# Tuning an antibody Fv against a bacterial YfcL family protein

The starting design was an antibody Fv, with a heavy chain (HC) and a light chain (LC), modelled against a largely helical surface of a bacterial YfcL family protein. All structures and binding outcomes here were computed, not measured.

Target sequence: MQIERAENLLQWLLSEEDCENDDRRFYCSYLIAHTSLAMSDSVSDSNFFSTMAQSLLETLDKDKLSDQDKTGINSLWLEACDL

Starting design: VH: EVQLVESGGGLVQPGGSLRLSCAASGFNFKYAHIHWVRQSPGKGLEWVARILILVNSARYADSVKGRFTISADTSKNTAYLQMNSLRAEDTAIYYCSRASVGRYMALGYWGQGTLVTVSS VL: DIQMTQSPILLSASVGDRVTITCRASQDIRSALAWYQQRTNGSPRLLIYSGSSLYSGVPSRFSGSRSGTDFTLTISSLQPEDEADYYCQQHFSSIYTFGAGTKVEIK

Predicted starting complex, target first:
Amino acid sequence: MQIERAENLLQWLLSEEDCENDDRRFYCSYLIAHTSLAMSDSVSDSNFFSTMAQSLLETLDKDKLSDQDKTGINSLWLEACDL
Amino acid sequence: EVQLVESGGGLVQPGGSLRLSCAASGFNFKYAHIHWVRQSPGKGLEWVARILILVNSARYADSVKGRFTISADTSKNTAYLQMNSLRAEDTAIYYCSRASVGRYMALGYWGQGTLVTVSS
Amino acid sequence: DIQMTQSPILLSASVGDRVTITCRASQDIRSALAWYQQRTNGSPRLLIYSGSSLYSGVPSRFSGSRSGTDFTLTISSLQPEDEADYYCQQHFSSIYTFGAGTKVEIK
Repeated sequence: MQIERAENLLQWLLSEEDCENDDRRFYCSYLIAHTSLAMSDSVSDSNFFSTMAQSLLETLDKDKLSDQDKTGINSLWLEACDL
Repeated sequence: EVQLVESGGGLVQPGGSLRLSCAASGFNFKYAHIHWVRQSPGKGLEWVARILILVNSARYADSVKGRFTISADTSKNTAYLQMNSLRAEDTAIYYCSRASVGRYMALGYWGQGTLVTVSS
Repeated sequence: DIQMTQSPILLSASVGDRVTITCRASQDIRSALAWYQQRTNGSPRLLIYSGSSLYSGVPSRFSGSRSGTDFTLTISSLQPEDEADYYCQQHFSSIYTFGAGTKVEIK
């Protein structure tokens, strides 16, 4: 189920947020916020991954992130999707 | 309409305990991030703790670690702050707040607060 | 912890004035900074998030900007209802911290 996989993704991101690397920690925090948003919008139907992808598309440029940070966040998202 | 209503404040002696409640409505509680923020005279706003309810993940300010516990009960749509070993410097108005998910977790929703007074 | 140094502590201005409040982070926090308003006897109210993004329902006279670790809240034309305390807060770390606050008074 997408809901159960989203819970596992959230727990994985929280574990990765404890890392020593400030950039990766920031990317984890960014994705944790968007994961929670996508799960909040997925009341009874499992549309988490499409909601998450759309949320990231809308906010990465809007939040005035550097190209390096956008790349880092997208790369971490791809890691999370392989879980 | 998002609503957060704090309760359980009161007068307590140093070393005592108190449990605050935050009754929530108008949003999907189990997927929420709930924070406690306190405000003391002369110190302004101080973040205390946060819980990601779904996975029961908590973080605490250093000033309260080991003394305070944040928790949530999804069957009651209520978050809690258990405060032990209270000190005079814990005297404050305690606000419950919900993060505005997807906005770097800025605090978009706030209750009206409940007063805790720690005094001999 | 990331320290947020807010200035001024007290600001006195007239209706219609342009008001500027600053907040400096002790380290790089990207744009992960929020501004809050708190009127007398009120709860805090989110104004700005992510450094410059206006929160829903907040008047457009409020704006936020960033230069490195220096963040600015600007009120373009001060109104009587803007008399309040203002706080910055970093949301870069999972351990949040607030500035000490700025009281804005109407002359």

Numbering is sequential along each chain, rather than by an antibody scheme. Antibody residues carry HC or LC, and unprefixed residues belong to the target.

In CDR-H1, HC Y31 lay against M39 and S40, and HC H33 hydrogen-bonded to S36. CDR-H2 covered L10, Q11 and L14, with HC R59 forming salt bridges to E17 and D18. CDR-H3 reached Y30, A33 and L37. LC F92 and LC R30 met F26, the arginine also pairing with D23 and D69. Each step was compared with the working design, the best found up to that point.

## Step 1: HC M105L + LC F92E

This pair was predicted to be harmful and was dropped. HC L105 still touched A33, and LC E92 still touched F26. Glutamate may have been a poor neighbour for an aromatic ring on an acidic surface, though the mutations were not tested separately.

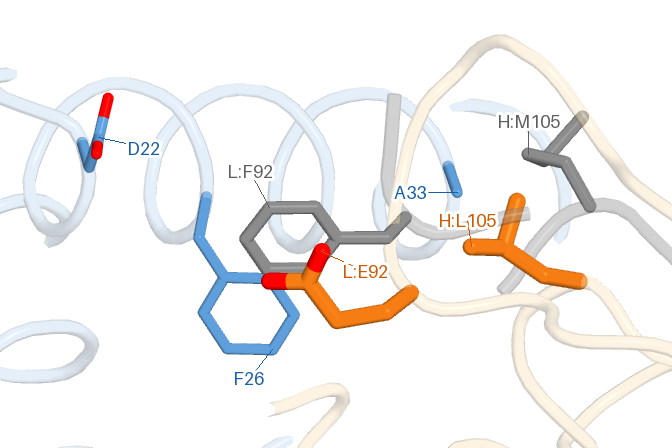
LC F92E and HC M105L near D22, F26 and A33, with old side chains gray, new ones orange and target residues blue. These views use one predicted model apiece and draw its polar contacts as dashes; some don't hold up in repeat predictions, and the text doesn't count them.

## Step 2: HC L54V + LC A32F

The modelled interface improved, and both mutations entered the working design. In CDR-L1, LC A32 had made no lasting contact, whereas phenylalanine reached F26 and Y30. HC V54 kept the leucine's partners, E7 and M39. The new aromatic packing was the likelier source of the gain.

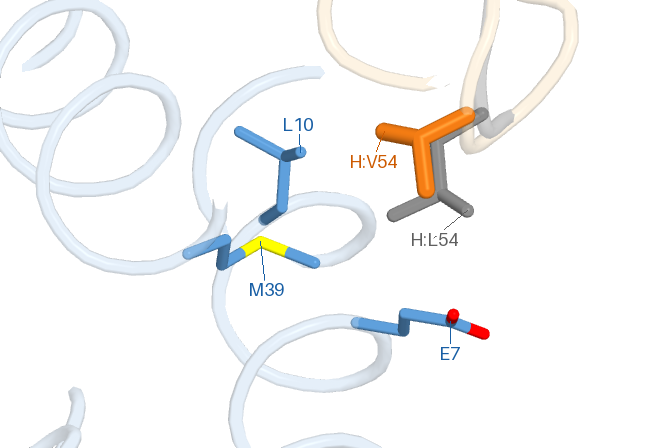
HC L54V with E7, L10 and M39.

## Step 3: HC Y31F + HC V55S

These mutations were expected to reduce affinity and were not kept. HC F31 retained M39 and S40 and added I3. However, HC V55 had rested against E7, L10 and Q11, while serine only grazed Q11 and L14. Neighbouring HC V54 also lost its contacts, suggesting a loosened CDR-H2.

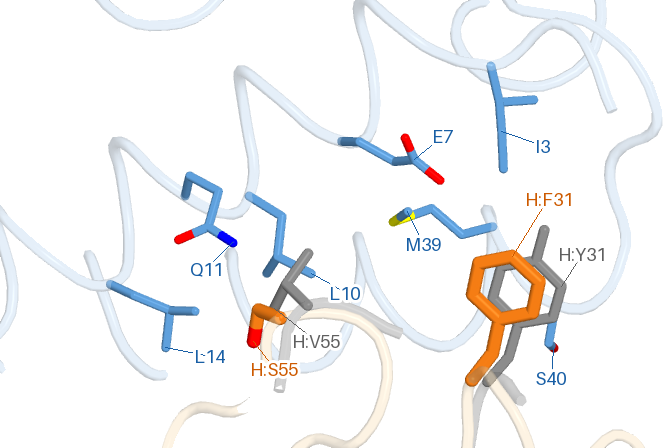
HC Y31F and HC V55S amid I3, L10, Q11, L14, M39 and S40.

## Step 4: HC H33F + LC F92Y + LC S94Y

The combination was predicted to be beneficial and became the working design. HC F33 traded a hydrogen bond to S36 for packing against I32 and S36, while LC Y92 stayed on F26. In CDR-L3, LC S94 had hydrogen-bonded to E17; tyrosine lay along that residue and bonded to D18. HC R50 also gained a salt bridge to E17. Broader coverage plausibly helped, but no single mutation could be credited.

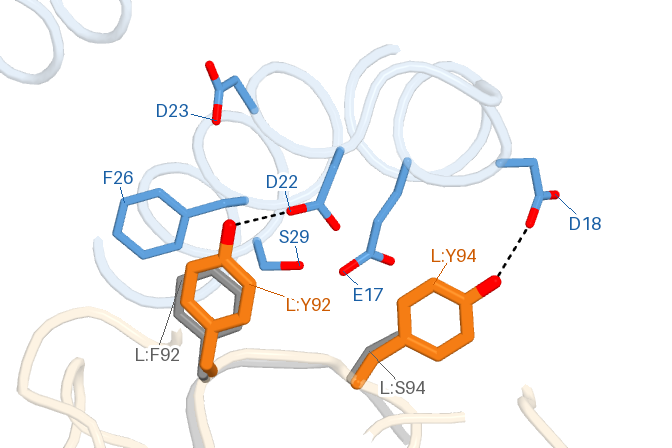
LC F92Y and LC S94Y near E17, D18 and F26.

## Step 5: HC R59L + LC F32G + LC Y92W

The modelled interface deteriorated sharply, so the working design stood. HC L59 lost the arginine's salt bridges to E17 and D18 and its hydrogen bond to the L14 backbone. LC G32 gave up F26, Y30 and L65. LC W92 kept F26 and added D22, apparently too little compensation.

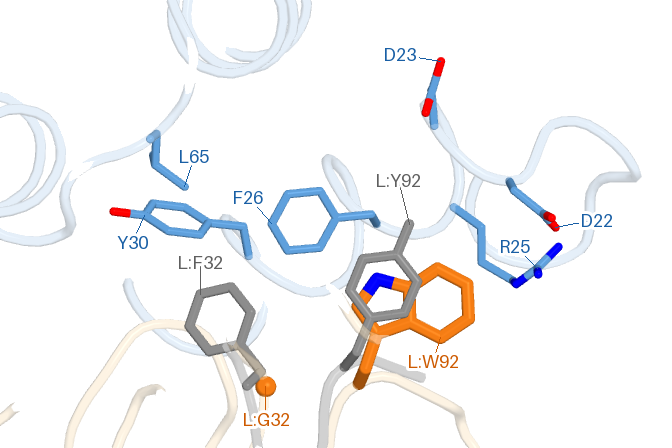
LC Y92W and LC F32G with D22, F26, Y30 and L65.

## Step 6: HC N28F + HC Y31K + HC F33I

Predicted to be strongly deleterious, this set was discarded. HC F28 lost the asparagine's hydrogen bond to S40, HC K31 kept S40 but left M39, and HC I33 no longer reached I32 or S36. CDR-H1 seemed to need its rings to span this stretch of helix.

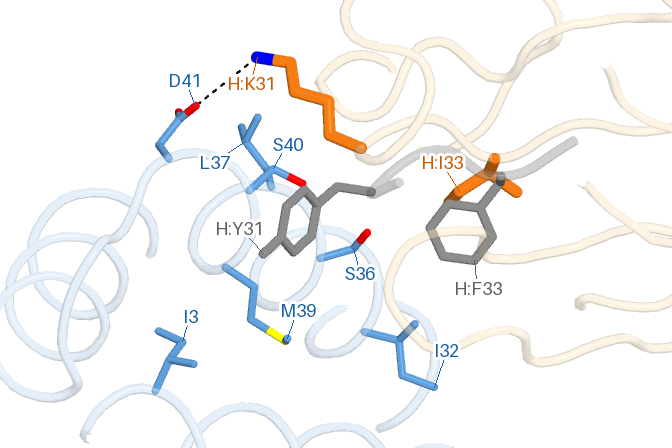
HC Y31K and HC F33I facing I32, S36, M39 and S40.

## Step 7: HC Y31W + HC Y104R

Affinity was expected to fall, and neither mutation was retained. HC W31 left S40 but reached L10 and made a backbone hydrogen bond with S36. HC R104 exchanged the tyrosine's hydrogen bond to D63 for contact with F26 and Y30, while LC F32 lost Y30. With gains beside losses, the contacts offered no clear explanation.

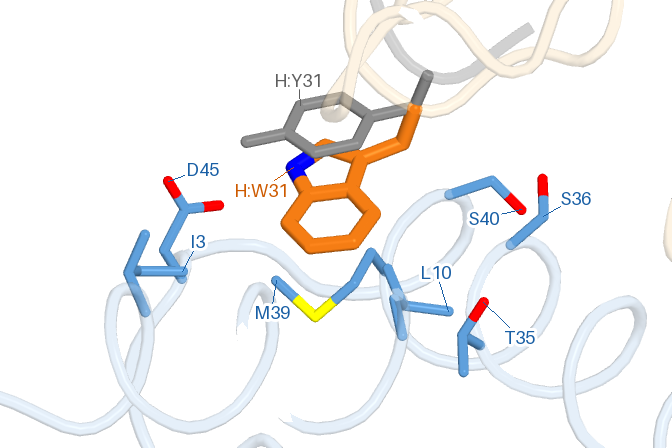
HC Y31W near L10, S36, M39 and S40.

## Step 8: HC L52W + LC Y94G

This pair was predicted to be very harmful and was set aside. HC L52 had touched L10, and tryptophan added L14, I32 and T35. Yet LC G94 abandoned E17 and D18, and HC R50 and HC R59 lost bonds nearby. The acidic patch may have mattered more than the added packing, or the large ring may have displaced the loop.

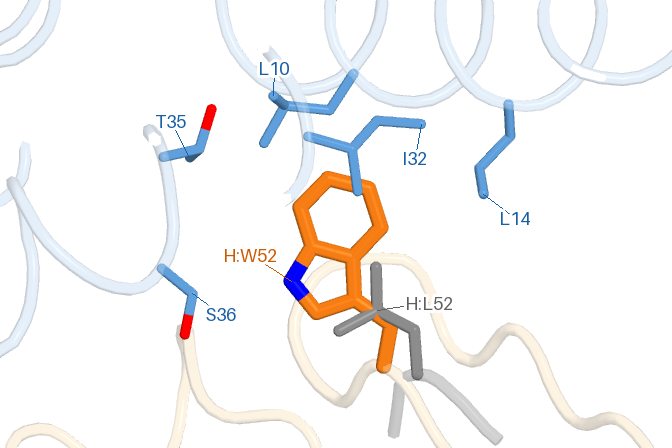
HC L52W among L10, L14, I32 and T35.

## Step 9: HC N28D + LC Y92Q + LC Y94R

The predicted effect was neutral, leaving the working design unchanged. HC D28 only brushed S40, and LC Q92 maintained contact with F26. LC R94 bonded to the E17 backbone and formed a salt bridge with D18, although it approached the like-charged R25 and HC R50 lost E17. Arginine thus appeared able to stand in for tyrosine at the acidic patch.

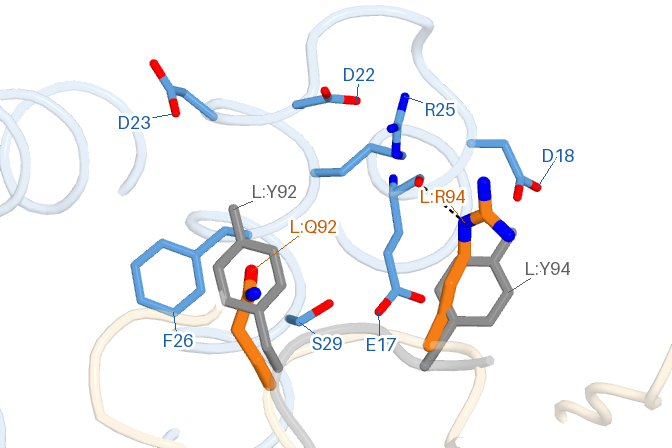
LC Y94R and LC Y92Q with E17, D18, R25 and F26.

## Step 10: HC L52F + HC R59Y + LC Y94V

A large drop in affinity was predicted, and the set was rejected. HC F52 added I32 and S36 to its L10 contact, but neither HC Y59 nor LC V94 engaged the target. As in step 8, extra hydrophobic contact did not appear to offset lost bonds to E17 and D18.

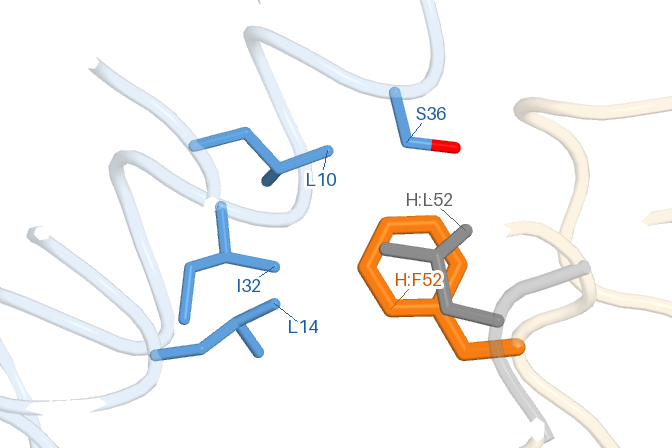
HC L52F beside L10, L14, I32 and S36.

## Step 11: HC R50T + HC Y104L + LC F32R

The modelled interface deteriorated markedly, and nothing was carried forward. HC T50 lost the E17 salt bridge, HC L104 touched Y30 instead of bonding to D63, and LC R32 kept F26 but not Y30 or L65. HC R59 also released D18, so both the acidic and aromatic patches seemed to suffer.

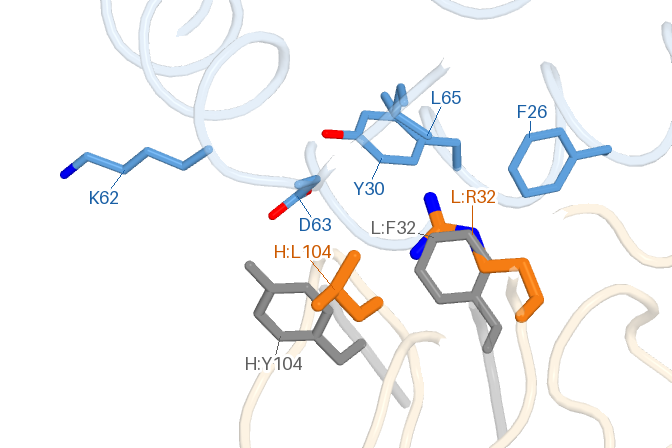
LC F32R and HC Y104L around F26, Y30, D63 and L65.

## Step 12: HC V55I + HC Y104Q + LC Y94E

These mutations were expected to reduce affinity greatly and were dropped. HC I55 extended the valine's contacts to L14, while HC Q104 left D63 for F26. LC E94 lost the bond to D18 and placed a negative charge beside E17, making repulsion a likely contributor.

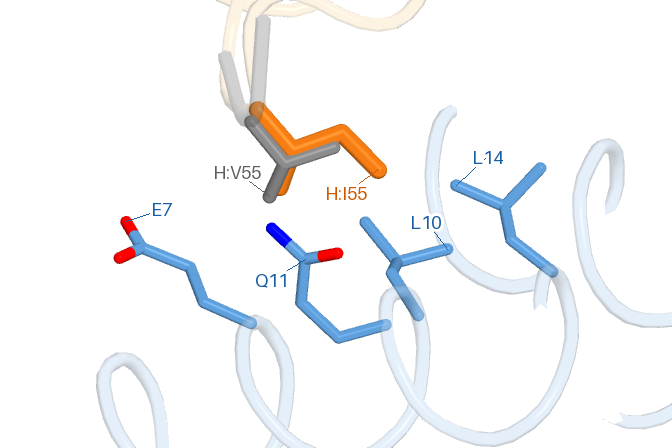
HC V55I with E7, L10, Q11 and L14.

## Step 13: HC N28T + HC R103E + LC R30G

The trio was predicted to be highly deleterious and went no further. HC T28 made only glancing contact with S40. HC R103 had lain against A33, H34 and T59, albeit near the like-charged K62, and glutamate lost that footing. LC G30 surrendered D23, D69 and F26. Removing these arginines probably weakened attraction to the acidic target.

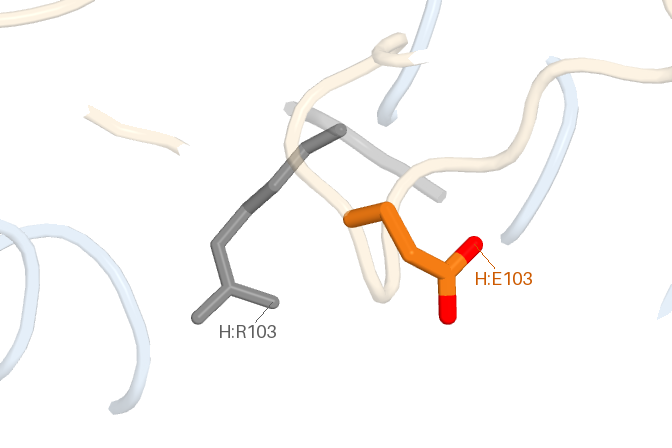
HC R103E, with the old binder laid onto the new pose and no target residue close enough to draw.

## Step 14: HC L52N + HC R103A + LC R30F

This variant was also predicted to be severely harmful and was discarded. It could not be placed reliably on the target, so its contacts were unknown. The replaced side chains had supplied packing against L10 and A33 and salt bridges to D23 and D69, any of which may have been missed.

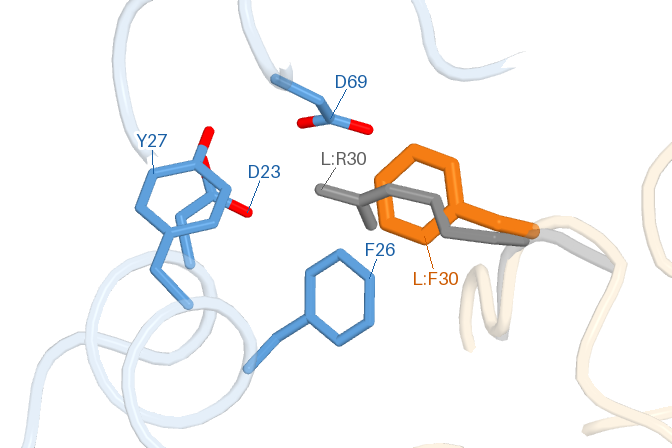
LC R30F near D23, F26, Y27 and D69, with the variant laid onto the earlier design's pose.

## Step 15: HC S57N + LC S53T

The pair was expected to enhance affinity and was adopted. HC N57 touched L14, as serine had, and LC T53 stayed clear of the target like its predecessor. The contacts did not explain the gain.

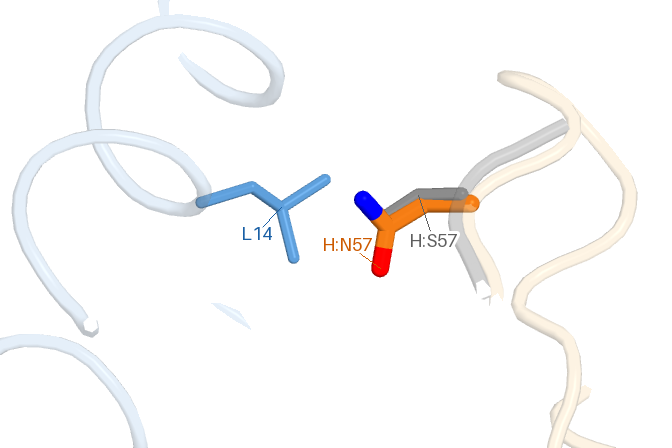
HC S57N next to L14.

## The final design and what the target wants

Step 15 gave the best design, predicted with a confident interface and to be far better than the start. It carried HC H33F + HC L54V + HC S57N + LC A32F + LC S53T + LC F92Y + LC S94Y.

Final design: VH: EVQLVESGGGLVQPGGSLRLSCAASGFNFKYAFIHWVRQSPGKGLEWVARILIVVNNARYADSVKGRFTISADTSKNTAYLQMNSLRAEDTAIYYCSRASVGRYMALGYWGQGTLVTVSS VL: DIQMTQSPILLSASVGDRVTITCRASQDIRSFLAWYQQRTNGSPRLLIYSGSTLYSGVPSRFSGSRSGTDFTLTISSLQPEDEADYYCQQHYSYIYTFGAGTKVEIK

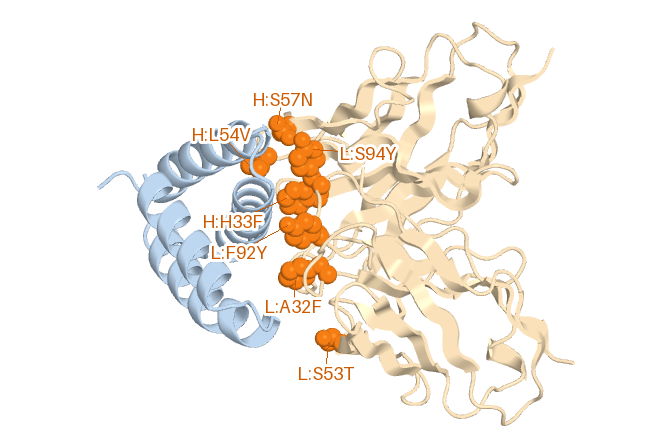
The final complex, with the target pale blue, the binder pale orange and side chains that differ from the start as orange spheres.

Because mutations came in groups, individual preferences remain inferences. The predictions favor positive charges and hydrogen-bond donors facing the acidic patches: HC R59 and LC Y94 (or possibly arginine) at E17 and D18, and LC R30 at D23 and D69. They favor aromatic rings at LC 32 and HC 104 around F26 and Y30, and at HC 31 and HC 33 along the helix from I32 to S40. LC 92 appears more tolerant, while modest aliphatic side chains at HC 52 and HC 55 suit L10.

The predictions argue against glutamate in CDR-L3, stripping the interface arginines, shrinking LC F32 or LC Y94, and adding hydrophobic bulk at the expense of bonds to E17 and D18.